Scientist: The target is an SRPBCC family protein from Solirubrobacterales, possibly just one domain of it: MPKVRVRRTLAAPPAAVWAMVGDPHRLARWWPRAARVEDVSGRGFTLVLTSSRGREVRADQRMLAVERGRRCAWALQTEGTPFANVFASSETEVRLGPAADGATDVELELRQKMRGGARLGGPLVRRAGRRELRSALDALEEALAGA

The starting design is an 86-residue minibinder: QDYAYFVNVNGYNALISINGDSIVVFIWDNDGDDTDPEFFVASADDDGDFDVTFDVDFDDVEEIELTATKTDDGYTLTLTLVRRRR

Predicted starting complex, target first:
Amino acid sequence: MPKVRVRRTLAAPPAAVWAMVGDPHRLARWWPRAARVEDVSGRGFTLVLTSSRGREVRADQRMLAVERGRRCAWALQTEGTPFANVFASSETEVRLGPAADGATDVELELRQKMRGGARLGGPLVRRAGRRELRSALDALEEALAGA
Amino acid sequence: QDYAYFVNVNGYNALISINGDSIVVFIWDNDGDDTDPEFFVASADDDGDFDVTFDVDFDDVEEIELTATKTDDGYTLTLTLVRRRR
């Protein structure tokens, strides 16, 4: 399965990082273009994506895994969104591990399959995904520094 | 039916793909240190047109405004870069 990974060591301790990344309510603090999160449950959540002046895109997510303190993953429900014409599937995963001096190794991963017949090439989509994950890590680091 | 457009505006490149009621935009700084694109998707309005605005994280551009208006054989596009305030 095609995938994109970005890794970074954050100064914040693992428990503090997990308090941010393991709680879907907090995605709006660090996920790119996330205005808010709605309908949080153990089964999933709705990520509301917007710019400052555009139509909001409501992107339902299904929870795939939660391993407290270590890992969480979710899948985009493509039906009823503009992503349905782009992706056959899109999964996001966050993995944490301890690092030196009480810091935390954070790995973000996107796993995306292109819809058949799409004009867009997978390499361009994966490069865009890398930028998105770097932006997410930048925002996460900033949010944790302000804590 | 699929439509694809390539636009260059003030040193930024955009690849725009319209497929059904969806628009997909990739945009990048052609001469920047990081040439990986920003990526956006949106739905058409009730008329089949697109009028969308996206926040971007470029050094001197913070927002992209895009319109795509349906014509007989494609779309007429306008792409505007909104510069960062100082």

How does it sit?

Colleague: Its strands lie against target helices bearing Pro82, Phe83, Asn85, Leu124 and Ala128. An acidic binder loop faces target Arg127, Arg131 and Arg134, and other contacts reach the target strand around Ser51. All structures and binding effects here are computed predictions, not measurements.

Scientist: Take serine 22 to glutamate, glutamate 63 to lysine and glutamate 65 to isoleucine. Ser22 hydrogen-bonds to target Pro82 and Asn85, Glu63 to target Ser52 and Arg53, and Glu65 has no lasting partner.

Colleague: The design ranks far worse and sits differently. Glu22 only grazes Pro82, and the other two make no stable contact. Lost hydrogen bonds and a lost salt bridge may both contribute.

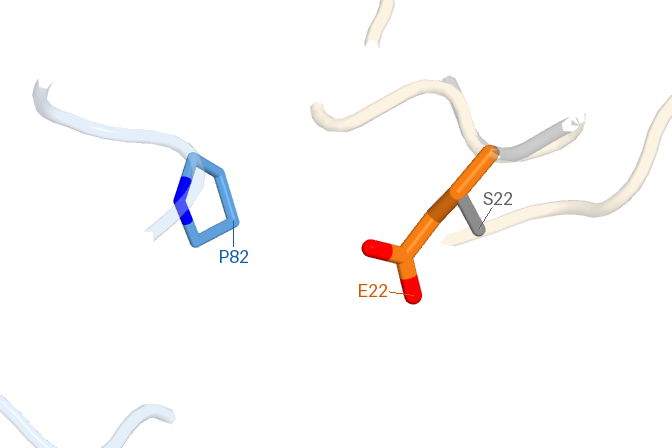
Serine 22 to glutamate near target Pro82, overlaid with the old side chain gray, the new orange and the target blue. Throughout, dashed lines are the polar contacts of just the one model drawn; the text goes by what most predictions agree on, which may be fewer bonds.

Scientist: What about alanine 4 to phenylalanine, aspartate 36 to asparagine and phenylalanine 40 to tyrosine? Ala4 is free, Asp36 forms salt bridges with target Arg127 and Arg134, and Phe40 rests against target Arg33.

Colleague: The modelled interface deteriorates sharply, leaving no reliable placement. Removing a negative charge beside arginines is a plausible cause, but the swaps can't be separated.

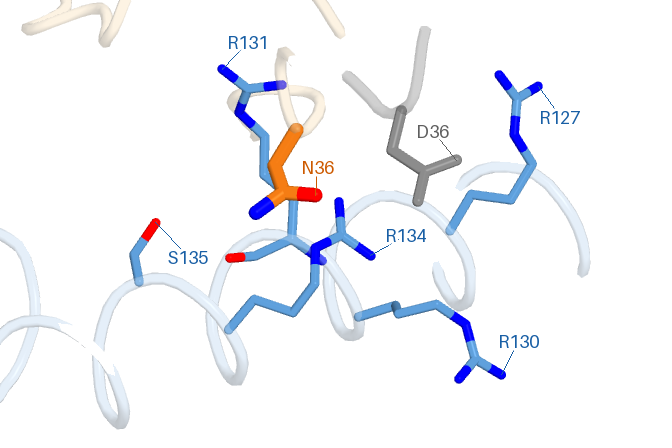
Aspartate 36 to asparagine, overlaid near target Arg127, Arg131 and Arg134.

Scientist: And asparagine 19 to histidine alone? Asn19 makes a backbone hydrogen bond with target Asn85.

Colleague: By the model, this design is far less likely to bind. Its position is uncertain, so contacts offer no explanation.

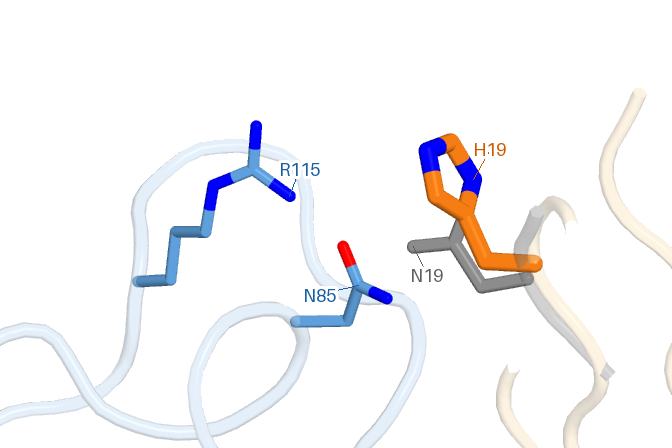
Asparagine 19 to histidine, overlaid near target Asn85 and Arg115.

Scientist: Consider phenylalanine 26 to isoleucine, phenylalanine 40 to glutamate and alanine 42 to glutamate. Phe26 covers target Leu124, Val125 and Ala128, Phe40 meets target Arg33, and Ala42 brushes target Pro82.

Colleague: It ranks worse. The binder shifts, Ile26 meets target Val86, and the glutamates pair with target Arg33 and Arg55. Those salt bridges apparently don't offset losing the ring's packing and some of Asp36's bonds.

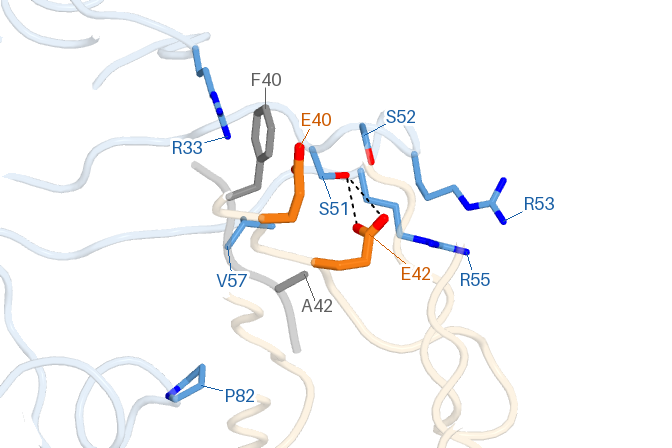
Alanine 42 and phenylalanine 40 to glutamate, with target Arg33, Ser51, Arg53 and Arg55.

Scientist: How about alanine 4 to histidine, alanine 44 to methionine and aspartate 45 to glutamate? Ala4 has no regular partner, Ala44 has a backbone bond with target Arg55, and Asp45 skims that arginine.

Colleague: The ranking is much worse. The model can't settle on an arrangement, so the cause stays unclear.

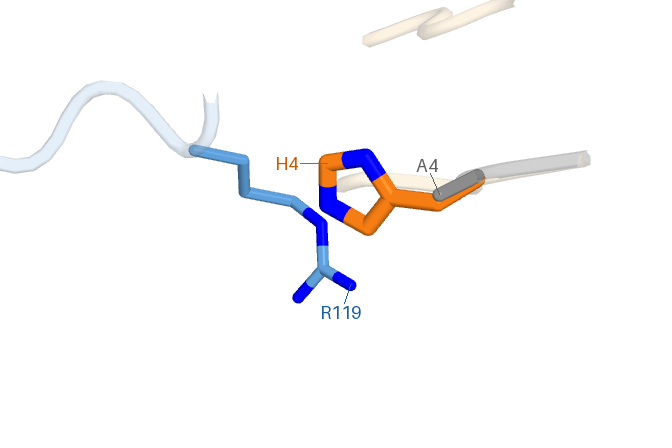
Alanine 4 to histidine, overlaid near target Arg119.

Scientist: Suppose only aspartate 36 changes, to tryptophan. The aspartate engages target Arg127, Arg131 and Arg134.

Colleague: The modelled interface deteriorates badly, with no dependable pose. Tryptophan is bulky and can't form salt bridges, which suggests this arginine cluster favors a small acid here.

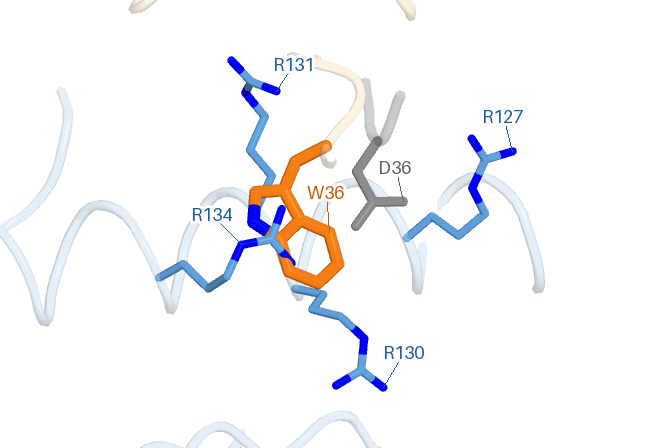
Aspartate 36 to tryptophan, overlaid near target Arg127, Arg130, Arg131 and Arg134.

Scientist: Now threonine 35 to aspartate, glutamate 38 to glutamine and phenylalanine 39 to methionine. Thr35 has a backbone bond with target Arg127, and Glu38 pairs with target Arg33 and Arg131. Phe39 has a backbone bond with Arg33 and touches target Phe87 and Ala128.

Colleague: The modelled interface improves greatly, and this becomes the baseline. Both backbone bonds survive, Gln38 lies against Arg131 without the salt bridges, and Met39 still reaches Phe87. Binder Asp34 gains a backbone bond with Arg131. The relocated charge or methionine's flexibility may help, but no swap is isolated.

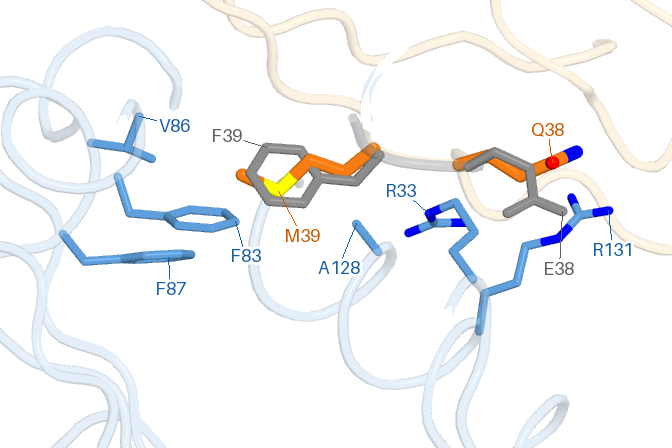
Phenylalanine 39 to methionine and glutamate 38 to glutamine, with target Arg33, Phe87 and Arg131.

Scientist: What does asparagine 19 to histidine do on this baseline? Asn19 rests against target Asn85 and has a backbone bond with it.

Colleague: Here it ranks better and is carried forward. His19 keeps that bond and touches target Ala118, while binder Asp2 gains a hydrogen bond to target Gly117's backbone. Since the same swap fared badly before, its value seems to depend on the rest of the binder.

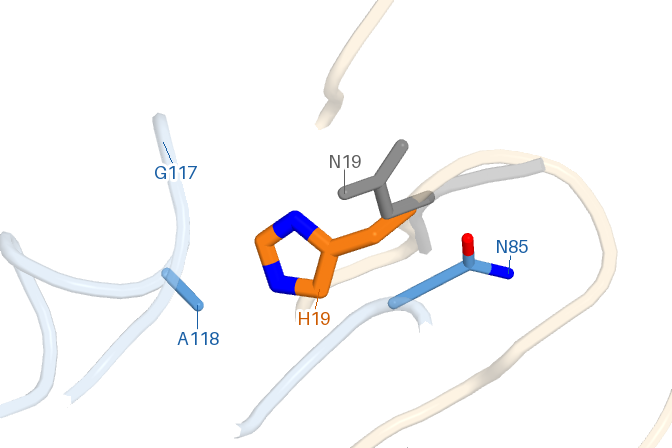
Asparagine 19 to histidine, with target Asn85, Gly117 and Ala118.

Scientist: Take aspartate 2 to glutamate, phenylalanine 26 to tyrosine and phenylalanine 40 to lysine. The old residues contact target Gly117, the Leu124 patch and Arg33, respectively.

Colleague: Binding is much less likely, by the model. In a shifted pose, Glu2 only skims target Ala84 and Asn85, Tyr26 trades Leu124 for Val86, and Lys40 meets target Ser51. His19 loses its hold. A hydroxyl in a greasy patch or a positive charge near arginines could be responsible.

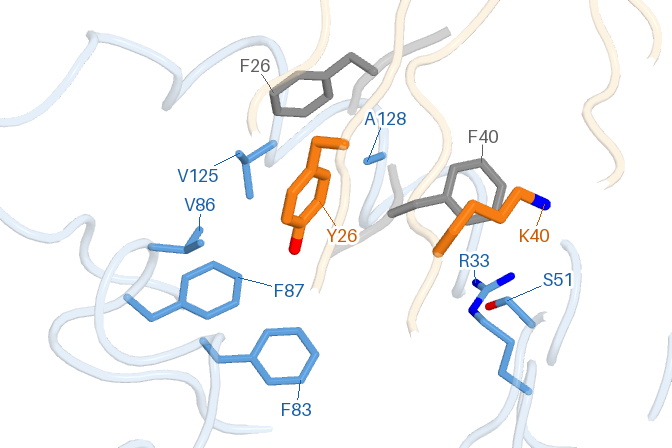
Phenylalanine 26 to tyrosine and phenylalanine 40 to lysine, with target Arg33, Ser51, Val86 and Val125.

Scientist: And aspartate 21 to histidine, phenylalanine 26 to leucine and aspartate 36 to glutamine? Asp21 hydrogen-bonds to target Asn85, Phe26 covers the same patch, and Asp36 holds the target's arginine cluster.

Colleague: That ranks far worse. The binder slides, His21 finds no partner, and Leu26 touches target Ala118 and Val125. Gln36 contacts target Ala128 and Arg131 but forms no salt bridges, consistent with a need for charge there, though the other swaps may share the blame.

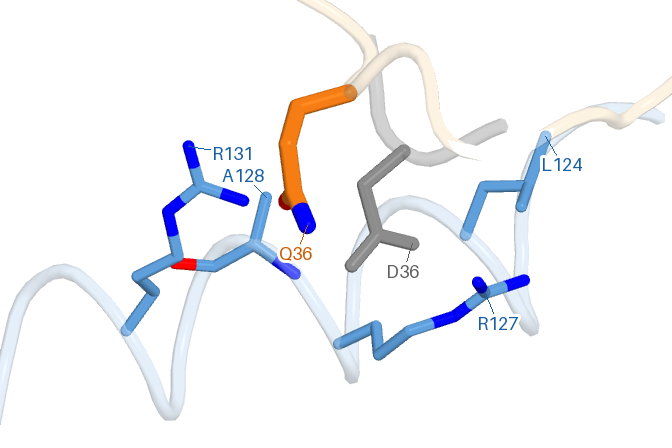
Aspartate 36 to glutamine, overlaid with target Arg127, Ala128 and Arg131.

Scientist: What of aspartate 2 to serine, serine 22 to glutamate and alanine 42 to glycine? Asp2 bonds to target Gly117, Ser22 to target Pro82 and Asn85, and Ala42 brushes target Ser51 and Pro82.

Colleague: A large deterioration of the modelled interface follows. With the binder displaced, Ser2 bonds to Asn85, Glu22 reaches target Val57, Arg58 and Pro82, and Gly42 makes only faint contact. Glutamate may be too long for serine's place, though it doesn't change alone.

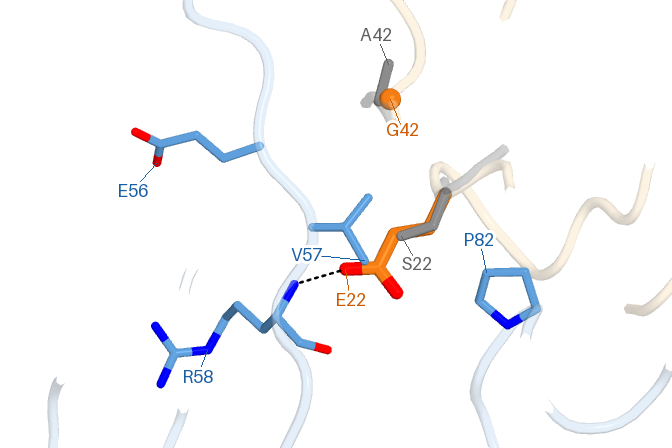
Serine 22 to glutamate and alanine 42 to glycine, overlaid with target Val57, Arg58 and Pro82.

Scientist: How does serine 43 to tyrosine fare? Ser43 has a backbone bond with target Arg55.

Colleague: It ranks worse than the baseline. Tyr43 bonds to the backbone of target Gly80 and Thr81 and leans on Thr81 and Pro82. However, the Arg55 bond and several contacts elsewhere disappear, so fitting the ring probably disturbs the wider interface.

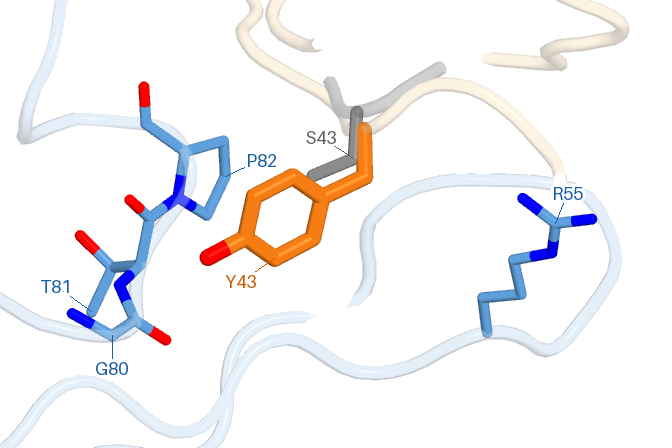
Serine 43 to tyrosine, with target Arg55, Gly80, Thr81 and Pro82.

Scientist: And phenylalanine 58 to methionine? Phe58 sits in a loop, just grazing target Arg131.

Colleague: The ranking is essentially unchanged, and the baseline stays. Met58 has no lasting target contact, so this position probably contributes little.

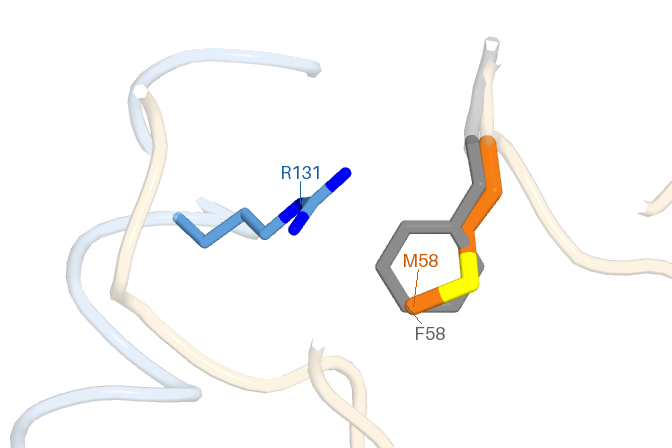
Phenylalanine 58 to methionine near target Arg131.

Scientist: What about serine 22 to tyrosine by itself? Serine hydrogen-bonds to target Asn85 and the backbone of target Pro82.

Colleague: The model makes binding far less likely. Tyr22 lies against target Pro82, Phe83 and Val86 but forms neither bond, and His19's contacts rearrange. Together with the glutamate designs, this suggests the site needs a short hydrogen-bonding side chain.

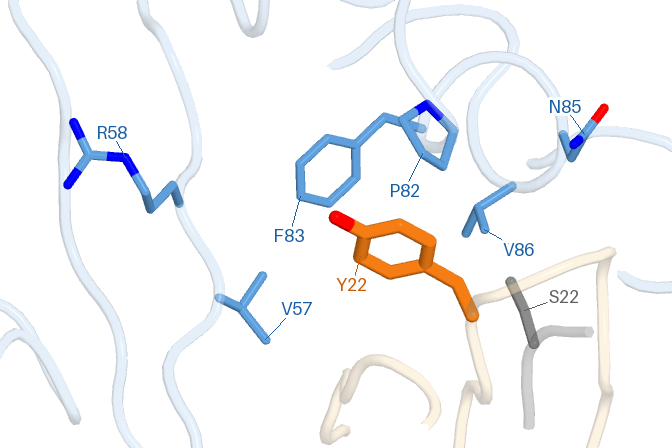
Serine 22 to tyrosine, with target Pro82, Phe83, Asn85 and Val86.

Scientist: Consider aspartate 34 to asparagine, phenylalanine 40 to glutamate and alanine 42 to valine. Asp34 pairs with target Arg134, Phe40 rests on target Arg33, and Ala42 skims target Ser51 and Pro82.

Colleague: The modelled interface deteriorates heavily, and the binder adopts another pose. Asn34 scarcely reaches target Arg127, Glu40 bonds to target Ser51 and Arg55, and Val42 touches Arg55. Giving up the Arg134 and Arg33 contacts may release the original arrangement.

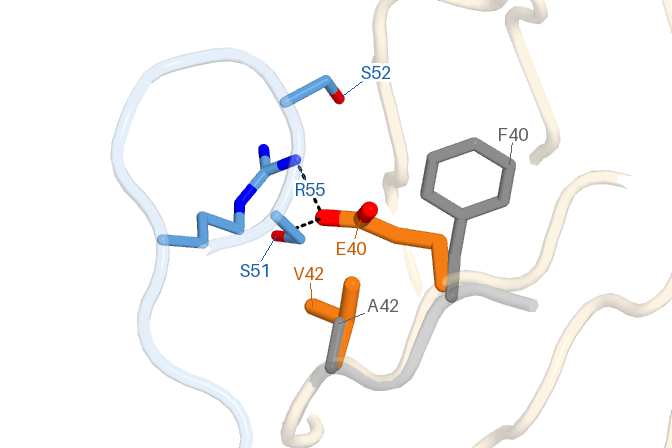
Phenylalanine 40 to glutamate and alanine 42 to valine, overlaid with target Ser51, Ser52 and Arg55.

Scientist: And valine 41 to glycine? Val41 nestles against target Pro82 and Phe83 and has a backbone bond with target Ser51.

Colleague: It ranks much worse. The backbone bond remains, but the side-chain packing vanishes. Binder Val24 and Met39 now touch Phe83, apparently without compensating, and glycine may also loosen the strand.

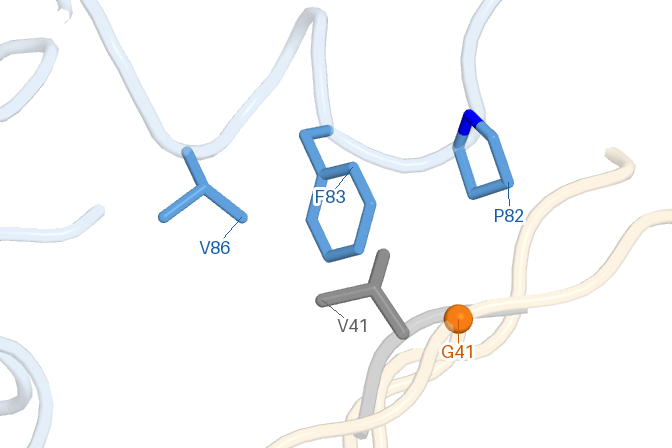
Valine 41 to glycine, with target Pro82, Phe83 and Val86.

Scientist: What about valine 41 to asparagine, phenylalanine 54 to asparagine and aspartate 57 to asparagine? Val41 has those same contacts, Phe54 lies against target Ser51 and Ser52, and Asp57 has a backbone bond with target Arg131.

Colleague: This design is far less likely to bind, by the model, which can't place it reliably. A polar group at position 41 probably suits its hydrophobic neighbors poorly, but all three swaps could matter.

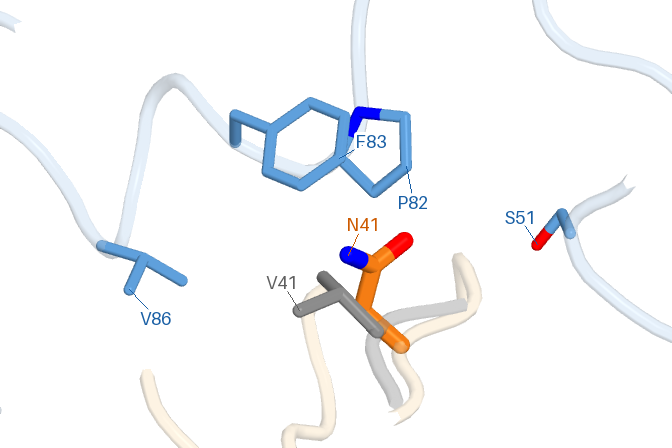
Valine 41 to asparagine, overlaid near target Ser51, Pro82 and Phe83.

Scientist: Which design comes out best overall?

Colleague: The one combining threonine 35 to aspartate, glutamate 38 to glutamine, phenylalanine 39 to methionine and asparagine 19 to histidine. It ranks far better than the start, with a confidently predicted interface in which Asp35 also forms a salt bridge with target Arg127.

Its sequence is: QDYAYFVNVNGYNALISIHGDSIVVFIWDNDGDDDDPQMFVASADDDGDFDVTFDVDFDDVEEIELTATKTDDGYTLTLTLVRRRR

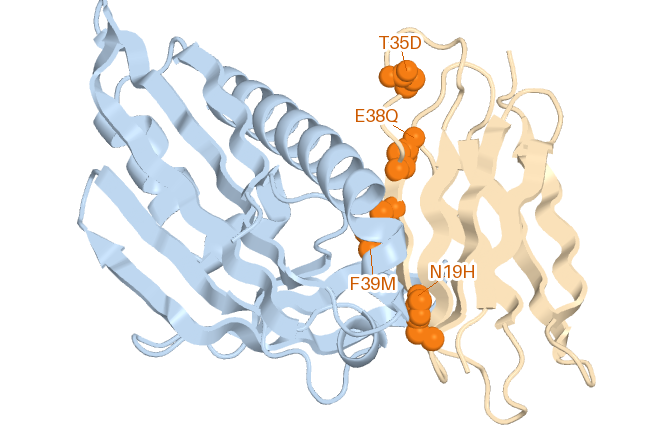
The final complex, with the target pale blue, the binder pale orange and the changed side chains as orange spheres.

Scientist: So what does this target want from a binder?

Colleague: The predictions favor an acidic loop at binder positions 34 to 36, especially Asp36, facing target Arg127, Arg131 and Arg134. They favor hydrophobic Val41 against target Pro82 and Phe83, and small, polar Ser22 bonding to target Pro82 and Asn85. Binder Gln38 and Met39 are supported only as a set with Asp35, and His19 helps once those three are present.

Binder Phe26 on the target's Leu124 patch and Phe40 on target Arg33 look worth keeping, though neither changes alone. The predictions argue against bulk at binder positions 22 and 43, removing the charge at 36, and stripping the side chain at 41. New salt bridges or extra packing don't appear to pay when they displace the contacts already holding the binder.